The target was competence protein ComGG from Bacillus subtilis.

Target sequence: QYISRCMFEKETKELYIGENLLQNGVLLSIRHVLEERKGQEGTQQFLYGRVSYYIHDTSIKEQKEINLRVSTDSGTERTAQIVFDQKQKKLLRWTE

Starting minibinder sequence: MKKYKFKSDEEVVKAIEEAVEKFLNGEIDLKEFSEIMNEIQLSWLPEDPEPIMKASKKAYLKIADAIAKTKLEVLKNEQ

Structure prediction before any mutation:
């Protein structure tokens, strides 16, 4: 019981950390597109891990496909993809 | 160091919402917001984290919408 509780708490912490990093990446990447910053990628260190994003043009004008990668300090890796329409200023898709 | 002594999911959700308002008002930047969110969530480890995760995603989507629709001072980052 105590071992299960300890593992549960570790899993829950890692879940929160990973989700927050992905969510931070969504905000950073959307800002990058809207501010028309140079480059097609970015990275940012946060308290418990790092997030990177990679921006790709699509066949649809004004829509960007953004791939997100998360690496937590404890070694968990996660990815996600969003599609953002910079003319409509709208997040069209978020898949993990 | 003890920052939060939550007694329920509802108190955690309220703390998340308060952090969102500080961010939207320009009182904190994204890095500060991220650290506050970590502190809130890591202070509350319920057996079912789903309500807290939903509140977090709702918070981030609200911020994403604000970034997209208005020029709120969403980041006090001058880099």
């Amino acid at each position: 019981q105590y071992i299960s509780r300890c593992m549960f708490e570790k899993e829950t912490k890692e879940l929160y950390i990973g989700e927050n990093l992905l969510q931070n990446g969504v905000l950073l990447s959307i800002r990058h597109v809207l501010e028309e910053r140079k480059g097609q990628e970015g990275t940012q260190q946060f308290l418990y891990g790092r997030v990177s994003y990679y921006i790709h043009d699509t066949s649809i004008k004004e829509q960007k496909e953004i791939n997100l990668r998360v690496s937590t300090d404890s070694g968990t890796e996660r990815t996600a993809q969003i599609v953002f329409d910079q003319k409509q200023k709208k997040l069209l898709r978020w898949t993990e | 160091m003890k920052k939060y002594k939550f007694k329920s999911d509802e108190e955690v959700v309220k703390a998340i919402e308060e952090a969102v308002e500080k961010f939207l008002n320009g009182e904190i930047d994204l890095k500060e917001f991220s650290e506050i969110m970590n502190e809130i969530q890591l202070s509350w480890l319920p057996e079912d984290p789903e309500p807290i995760m939903k509140a977090s995603k709702k918070a981030y989507l609200k911020i994403a919408d604000a970034i997209a629709k208005t020029k709120l001072e969403v980041l006090k980052n001058e880099q």

All structures were predicted, and each effect was computed by comparing modelled interfaces rather than measured.

N38F+Q41L+L42F in the binder gave a design likely on par with the starting sequence. In helix 2, Phe38 and Phe42 both reached target Ile17, but the hydrogen bonds from binder Asn38 and Gln41 to target Asn20 were lost. These effects may have cancelled, and the starting sequence remained the parent.

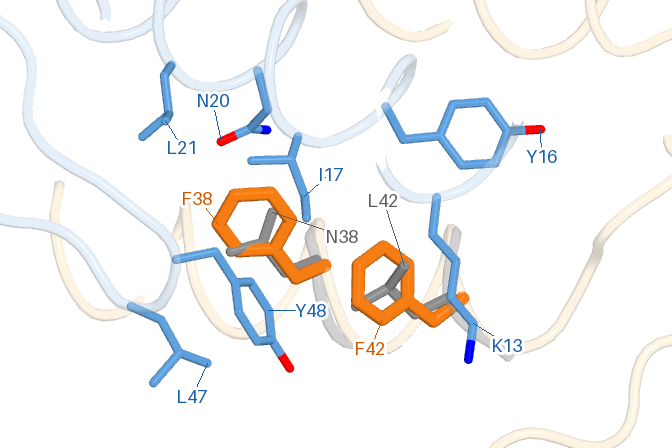
N38F and L42F near target Lys13, Tyr16, Ile17, Asn20 and Tyr48, with old side chains in gray, new ones in orange and target residues in blue. Each close-up shows one of several predicted models, with close polar atoms joined by dashes; only those that persist from model to model count as bonds in the text.

The K57M+L61Y+A68Y changes seemed to do nothing for predicted binding. In helix 3, positions 57 and 61 gave up their packing against target Trp94, while position 68 exchanged target Lys89 for Leu27 and Arg31. The changes were not kept.

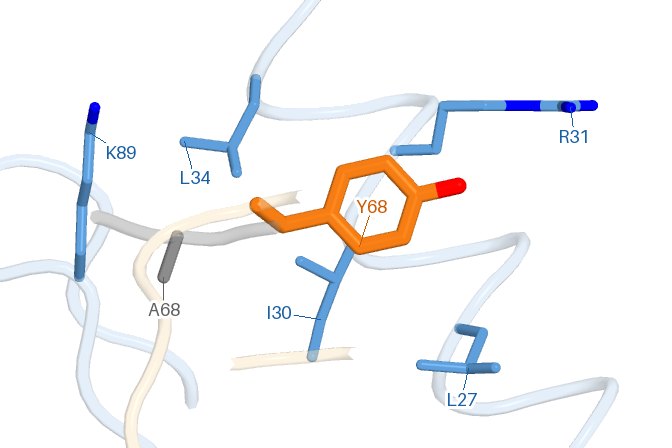
A68Y near target Leu27, Ile30, Arg31, Leu34 and Lys89.

After P46M+K57Y+A68Q, the binder was predicted to bind far more loosely. Its loop residue Pro46 had only grazed target Thr12 and Tyr16, while Lys57 and Ala68 had rested against target Trp94 and Lys89. The new design could not be placed reliably, so no contacts explained the decline, and it was discarded.

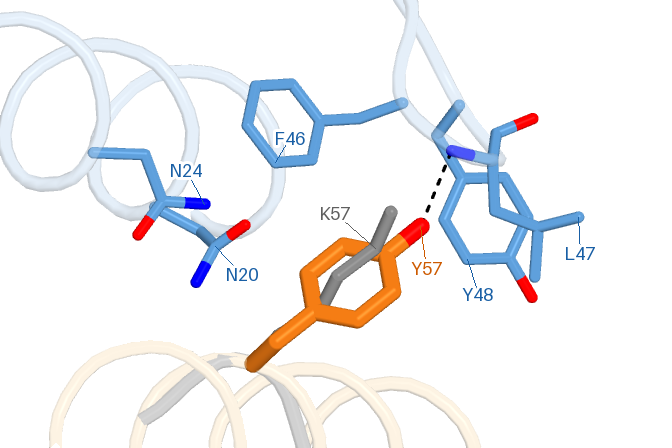
K57Y with target Asn20, Asn24, Phe46, Leu47 and Tyr48, the old binder overlaid on the new pose.

With L30E+Q41A+Y60D, predicted binding went down sharply. Binder Leu30 had packed against target Leu27 and Leu28, and binder Tyr60 against target Gln23, Asn24 and Leu27. The binder adopted a different pose, with Glu30 at target Tyr16, Ala41 hardly in contact and Asp60 near the like charge of target Glu19. Acidic groups probably suited the leucine patch poorly, although no change was isolated. The parent sequence was retained.

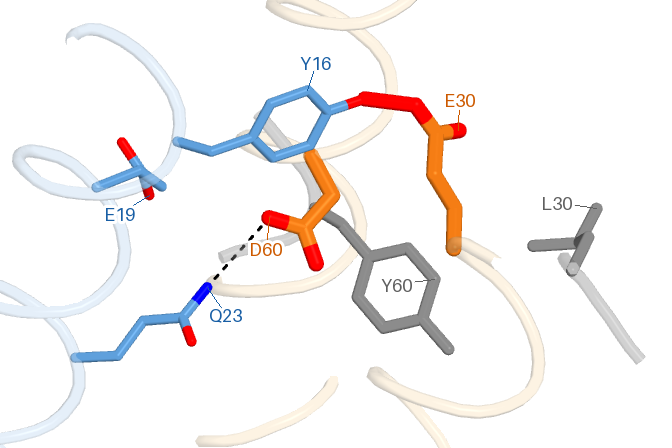
Y60D and L30E with target Tyr16, Glu19 and Gln23, the old binder overlaid on the new pose.

When K31S+Q41L+S56I was introduced into the parent sequence, predicted binding declined. Binder Ser31, like the lysine before it, only brushed target Phe46. Leu41 and Ile56 lay against target Tyr16 but could not reproduce their predecessors' hydrogen bonds to target Asn20 and Gln23. A bulky, branched residue at position 56 may also have fitted poorly. The design was dropped.

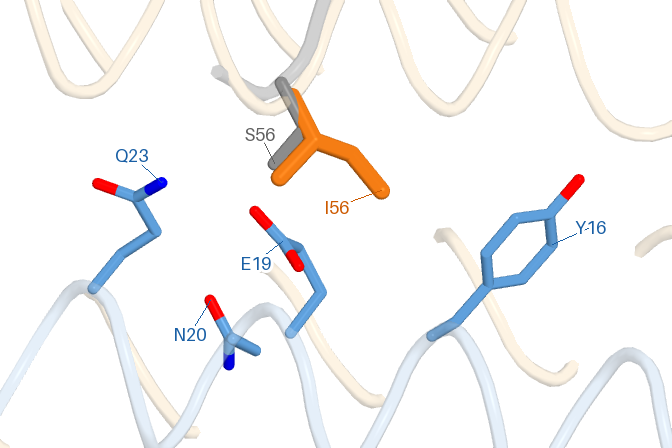
S56I near target Tyr16, Glu19, Asn20 and Gln23.

L42F appeared to improve predicted binding to the target. In helix 2, Leu42 had touched target Lys13 and Tyr48, and the phenylalanine kept both while adding target Tyr16 and Ile17. The longer nonpolar side chain probably filled this site more fully. This design became the parent sequence.

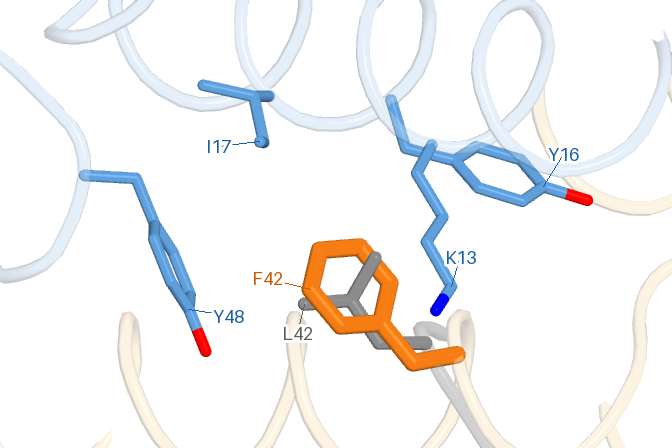
L42F near target Lys13, Tyr16, Ile17 and Tyr48.

N38L+E39D made what was predicted to be a slightly better binder than its parent. Binder Asn38 had by then contacted only target Tyr48, whereas Leu38 also met target Tyr16, Ile17 and Asn20. Position 39 had no stable contact before or after. Added nonpolar packing plausibly outweighed a lost hydrogen bond from binder Gln41 to target Asn20, and both changes were carried forward.

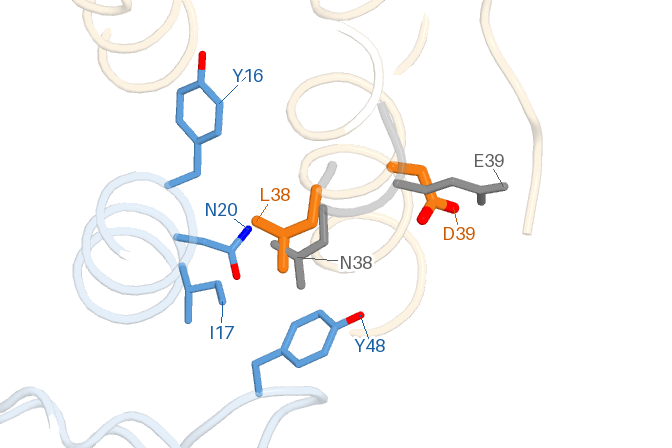
N38L and E39D with target Tyr16, Ile17, Asn20 and Tyr48.

The K31Q+E35K+S56A changes seemed to help predicted binding slightly. Unlike the lysine it replaced, binder Gln31 packed against target Phe46 and hydrogen-bonded to the backbone of target Gln45. Lys35 preserved a contact with target Leu47, and Ala56 gave up the serine's hydrogen bond to target Gln23, suggesting that this bond was dispensable. All three entered the parent sequence.

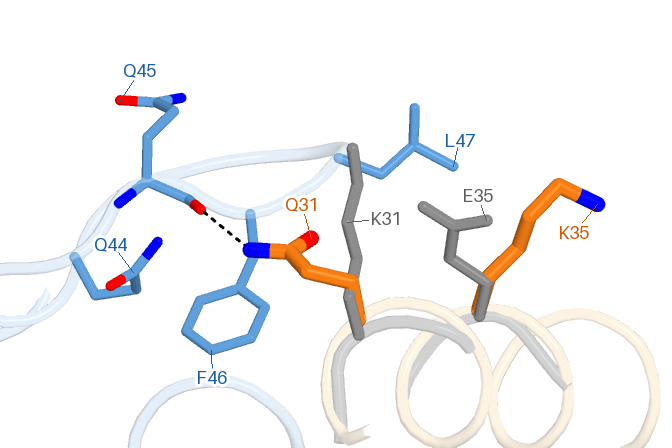
K31Q and E35K near target Gln44, Gln45, Phe46 and Leu47.

After E47Y+I52Y+N77E, the binder was expected to bind much more loosely. Its Glu47 and Ile52 had lightly touched target Phe8 and Tyr16, and neither tyrosine found a lasting partner. Binder Glu77 formed a new salt bridge with target Arg93, but the pose shifted, separating binder Phe42 from target Tyr48 and binder Leu45 from target Arg5 and Glu9. That displacement probably cost more than the bridge returned, and the design was rejected.

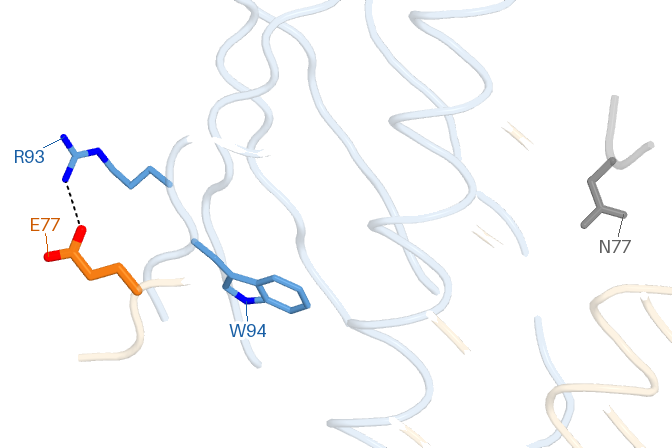
N77E with target Arg93 and Trp94, the old binder overlaid on the new pose.

With K71G+L72T+V74P, predicted binding went up. In the binder's C-terminal loop, Leu72 had made no stable contact, whereas Thr72 packed against target Arg31, Leu34 and Glu35 and hydrogen-bonded to that glutamate. Binder Glu78 and Gln79 gained hydrogen bonds to target Gln44 and Arg31, respectively. Gly71 and Pro74 had no steady partners but may have reshaped the loop. The three were adopted together.

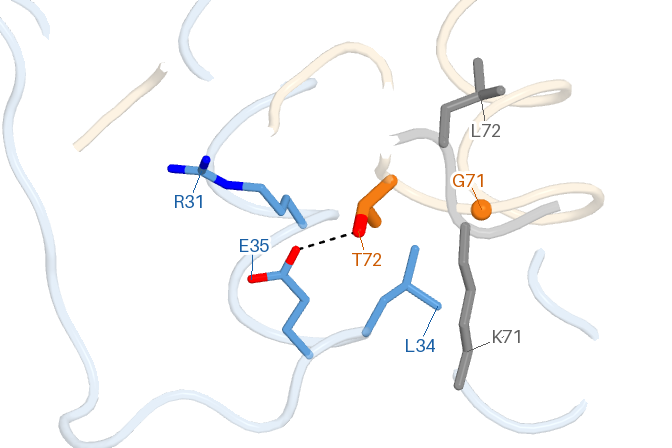
L72T and K71G with target Arg31, Leu34 and Glu35.

When Y60D+A68L+T72L was introduced into the parent sequence, predicted binding declined steeply. Binder Leu68 broadened its packing to include target Ile30 and Leu91, but Leu72 lacked the hydrogen bond to target Glu35. Asp60 lost the tyrosine's contacts with target Asn24 and Leu27 and again approached target Glu19. Both designs containing Y60D thus fared far worse, suggesting lost ring packing and charge repulsion, though it was never tested alone. None of the changes was kept.

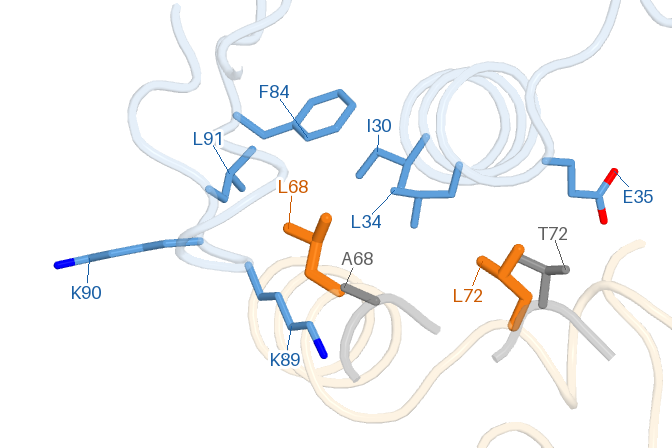
A68L and T72L near target Ile30, Leu34, Glu35, Phe84, Lys89 and Leu91.

Q31F+P46V+I63M appeared to have no effect on predicted binding. Binder Phe31 stayed against target Phe46 without the hydrogen bond to target Gln45, Val46 remained peripheral, and Met63 took over the isoleucine's contact with target Leu27. Aromatic packing may have compensated for the missing bond. The parent sequence was unchanged.

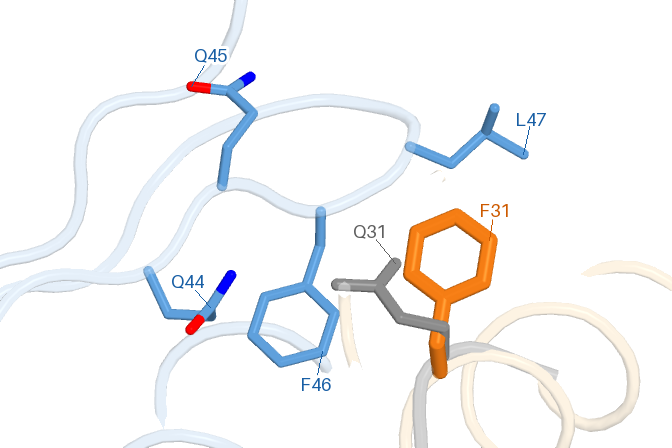
Q31F near target Gln44, Gln45, Phe46 and Leu47.

L38Q+K57F gave what was predicted to be a poorer binder than the parent. Binder Phe57 lay against target Trp94, as the lysine had. Gln38 lost the leucine's contact with target Tyr16, and binder Ser34 no longer hydrogen-bonded to target Asn20, although binder Gln41 now did. This was consistent with a preference for a nonpolar residue at position 38, but K57F could also have contributed. The design was set aside.

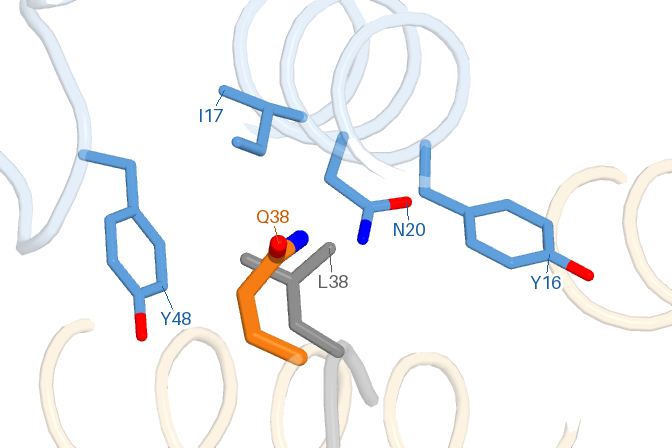
L38Q near target Tyr16, Ile17, Asn20 and Tyr48.

The Q31K change seemed to hurt predicted binding slightly. The restored lysine still touched target Phe46 but made no hydrogen bond to the backbone of target Gln45, and the binder's tail lost bonds to target Arg31 and Gln44. This reversion isolated a small advantage of glutamine over lysine, and Gln31 was retained.

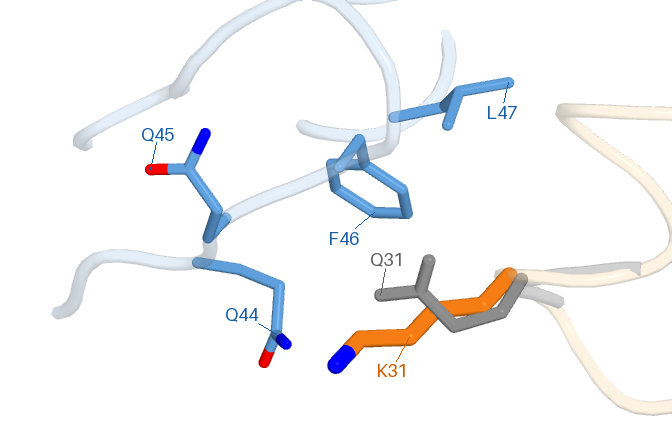
Q31K near target Gln44, Gln45, Phe46 and Leu47.

After E78R, the binder was predicted to bind slightly more loosely. Its tail residue Glu78 had packed against target Leu28 and hydrogen-bonded to target Gln44 and, through its backbone, Arg31. The arginine held no stable contact, perhaps because a positive charge was unfavorable near target Arg31. Glu78 was kept.

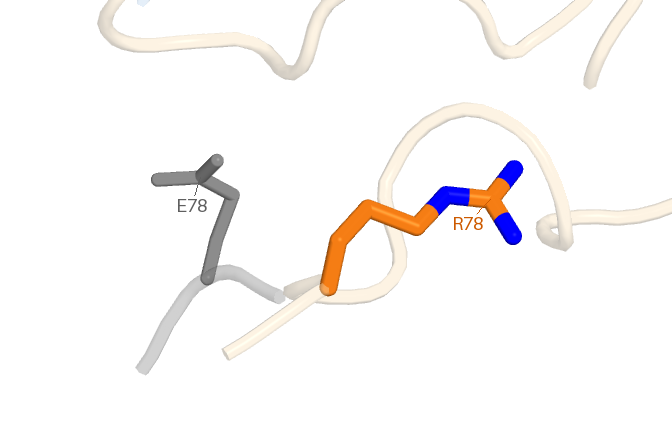
E78R, with the old binder overlaid on the new pose and no target residue close enough to be drawn.

With F42M, predicted binding stayed about the same. Binder Met42 kept target Lys13 and Ile17 but lost target Tyr16 and Tyr48, while binder Glu47 gained a salt bridge with target Arg5. Nonpolar reach may therefore have mattered more at position 42 than an aromatic ring. The parent kept Phe42.

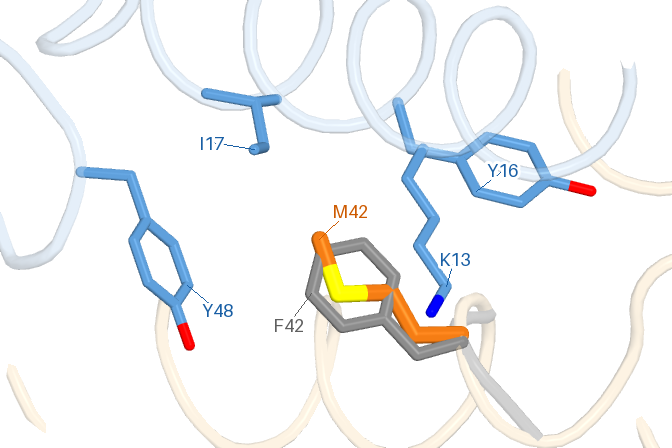
F42M near target Lys13, Tyr16, Ile17 and Tyr48.

The best design overall carried K31Q+E35K+N38L+E39D+L42F+S56A+K71G+L72T+V74P. It had a confidently modelled interface and was predicted to bind far better than the starting sequence.

Final sequence: MKKYKFKSDEEVVKAIEEAVEKFLNGEIDLQEFSKIMLDIQFSWLPEDPEPIMKAAKKAYLKIADAIAKTGTEPLKNEQ

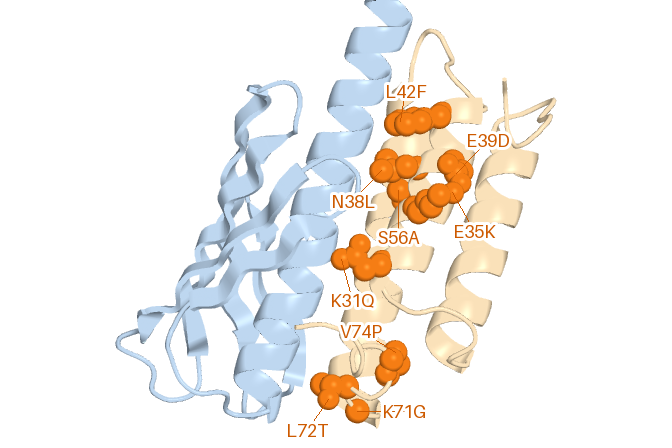
The whole final complex, with the target in pale blue, the binder in pale orange and side chains that differ from the start as orange spheres.

Overall, the predictions favored nonpolar side chains on binder helix 2 facing target Tyr16, Ile17 and Tyr48: leucine at position 38, and phenylalanine or methionine at 42. Nearby, glutamine was preferred to lysine at position 31, and binder Ser34 supplied hydrogen bonds to target Asn20 and Asn24. The favored designs kept binder Leu45 and Met53 against target Tyr16, binder Leu30 against target Leu28, and binder Tyr60 across target Gln23, Asn24 and Leu27. In the binder's tail, the predictions favored Thr72, together with Gly71 and Pro74, for reaching target Glu35, and glutamate over arginine at 78. They disfavored designs with acidic residues at binder positions 30 and 60, glutamine at 38, isoleucine in place of a small residue at 56, or tyrosines at 47 and 52, although each of these was tested only alongside other changes.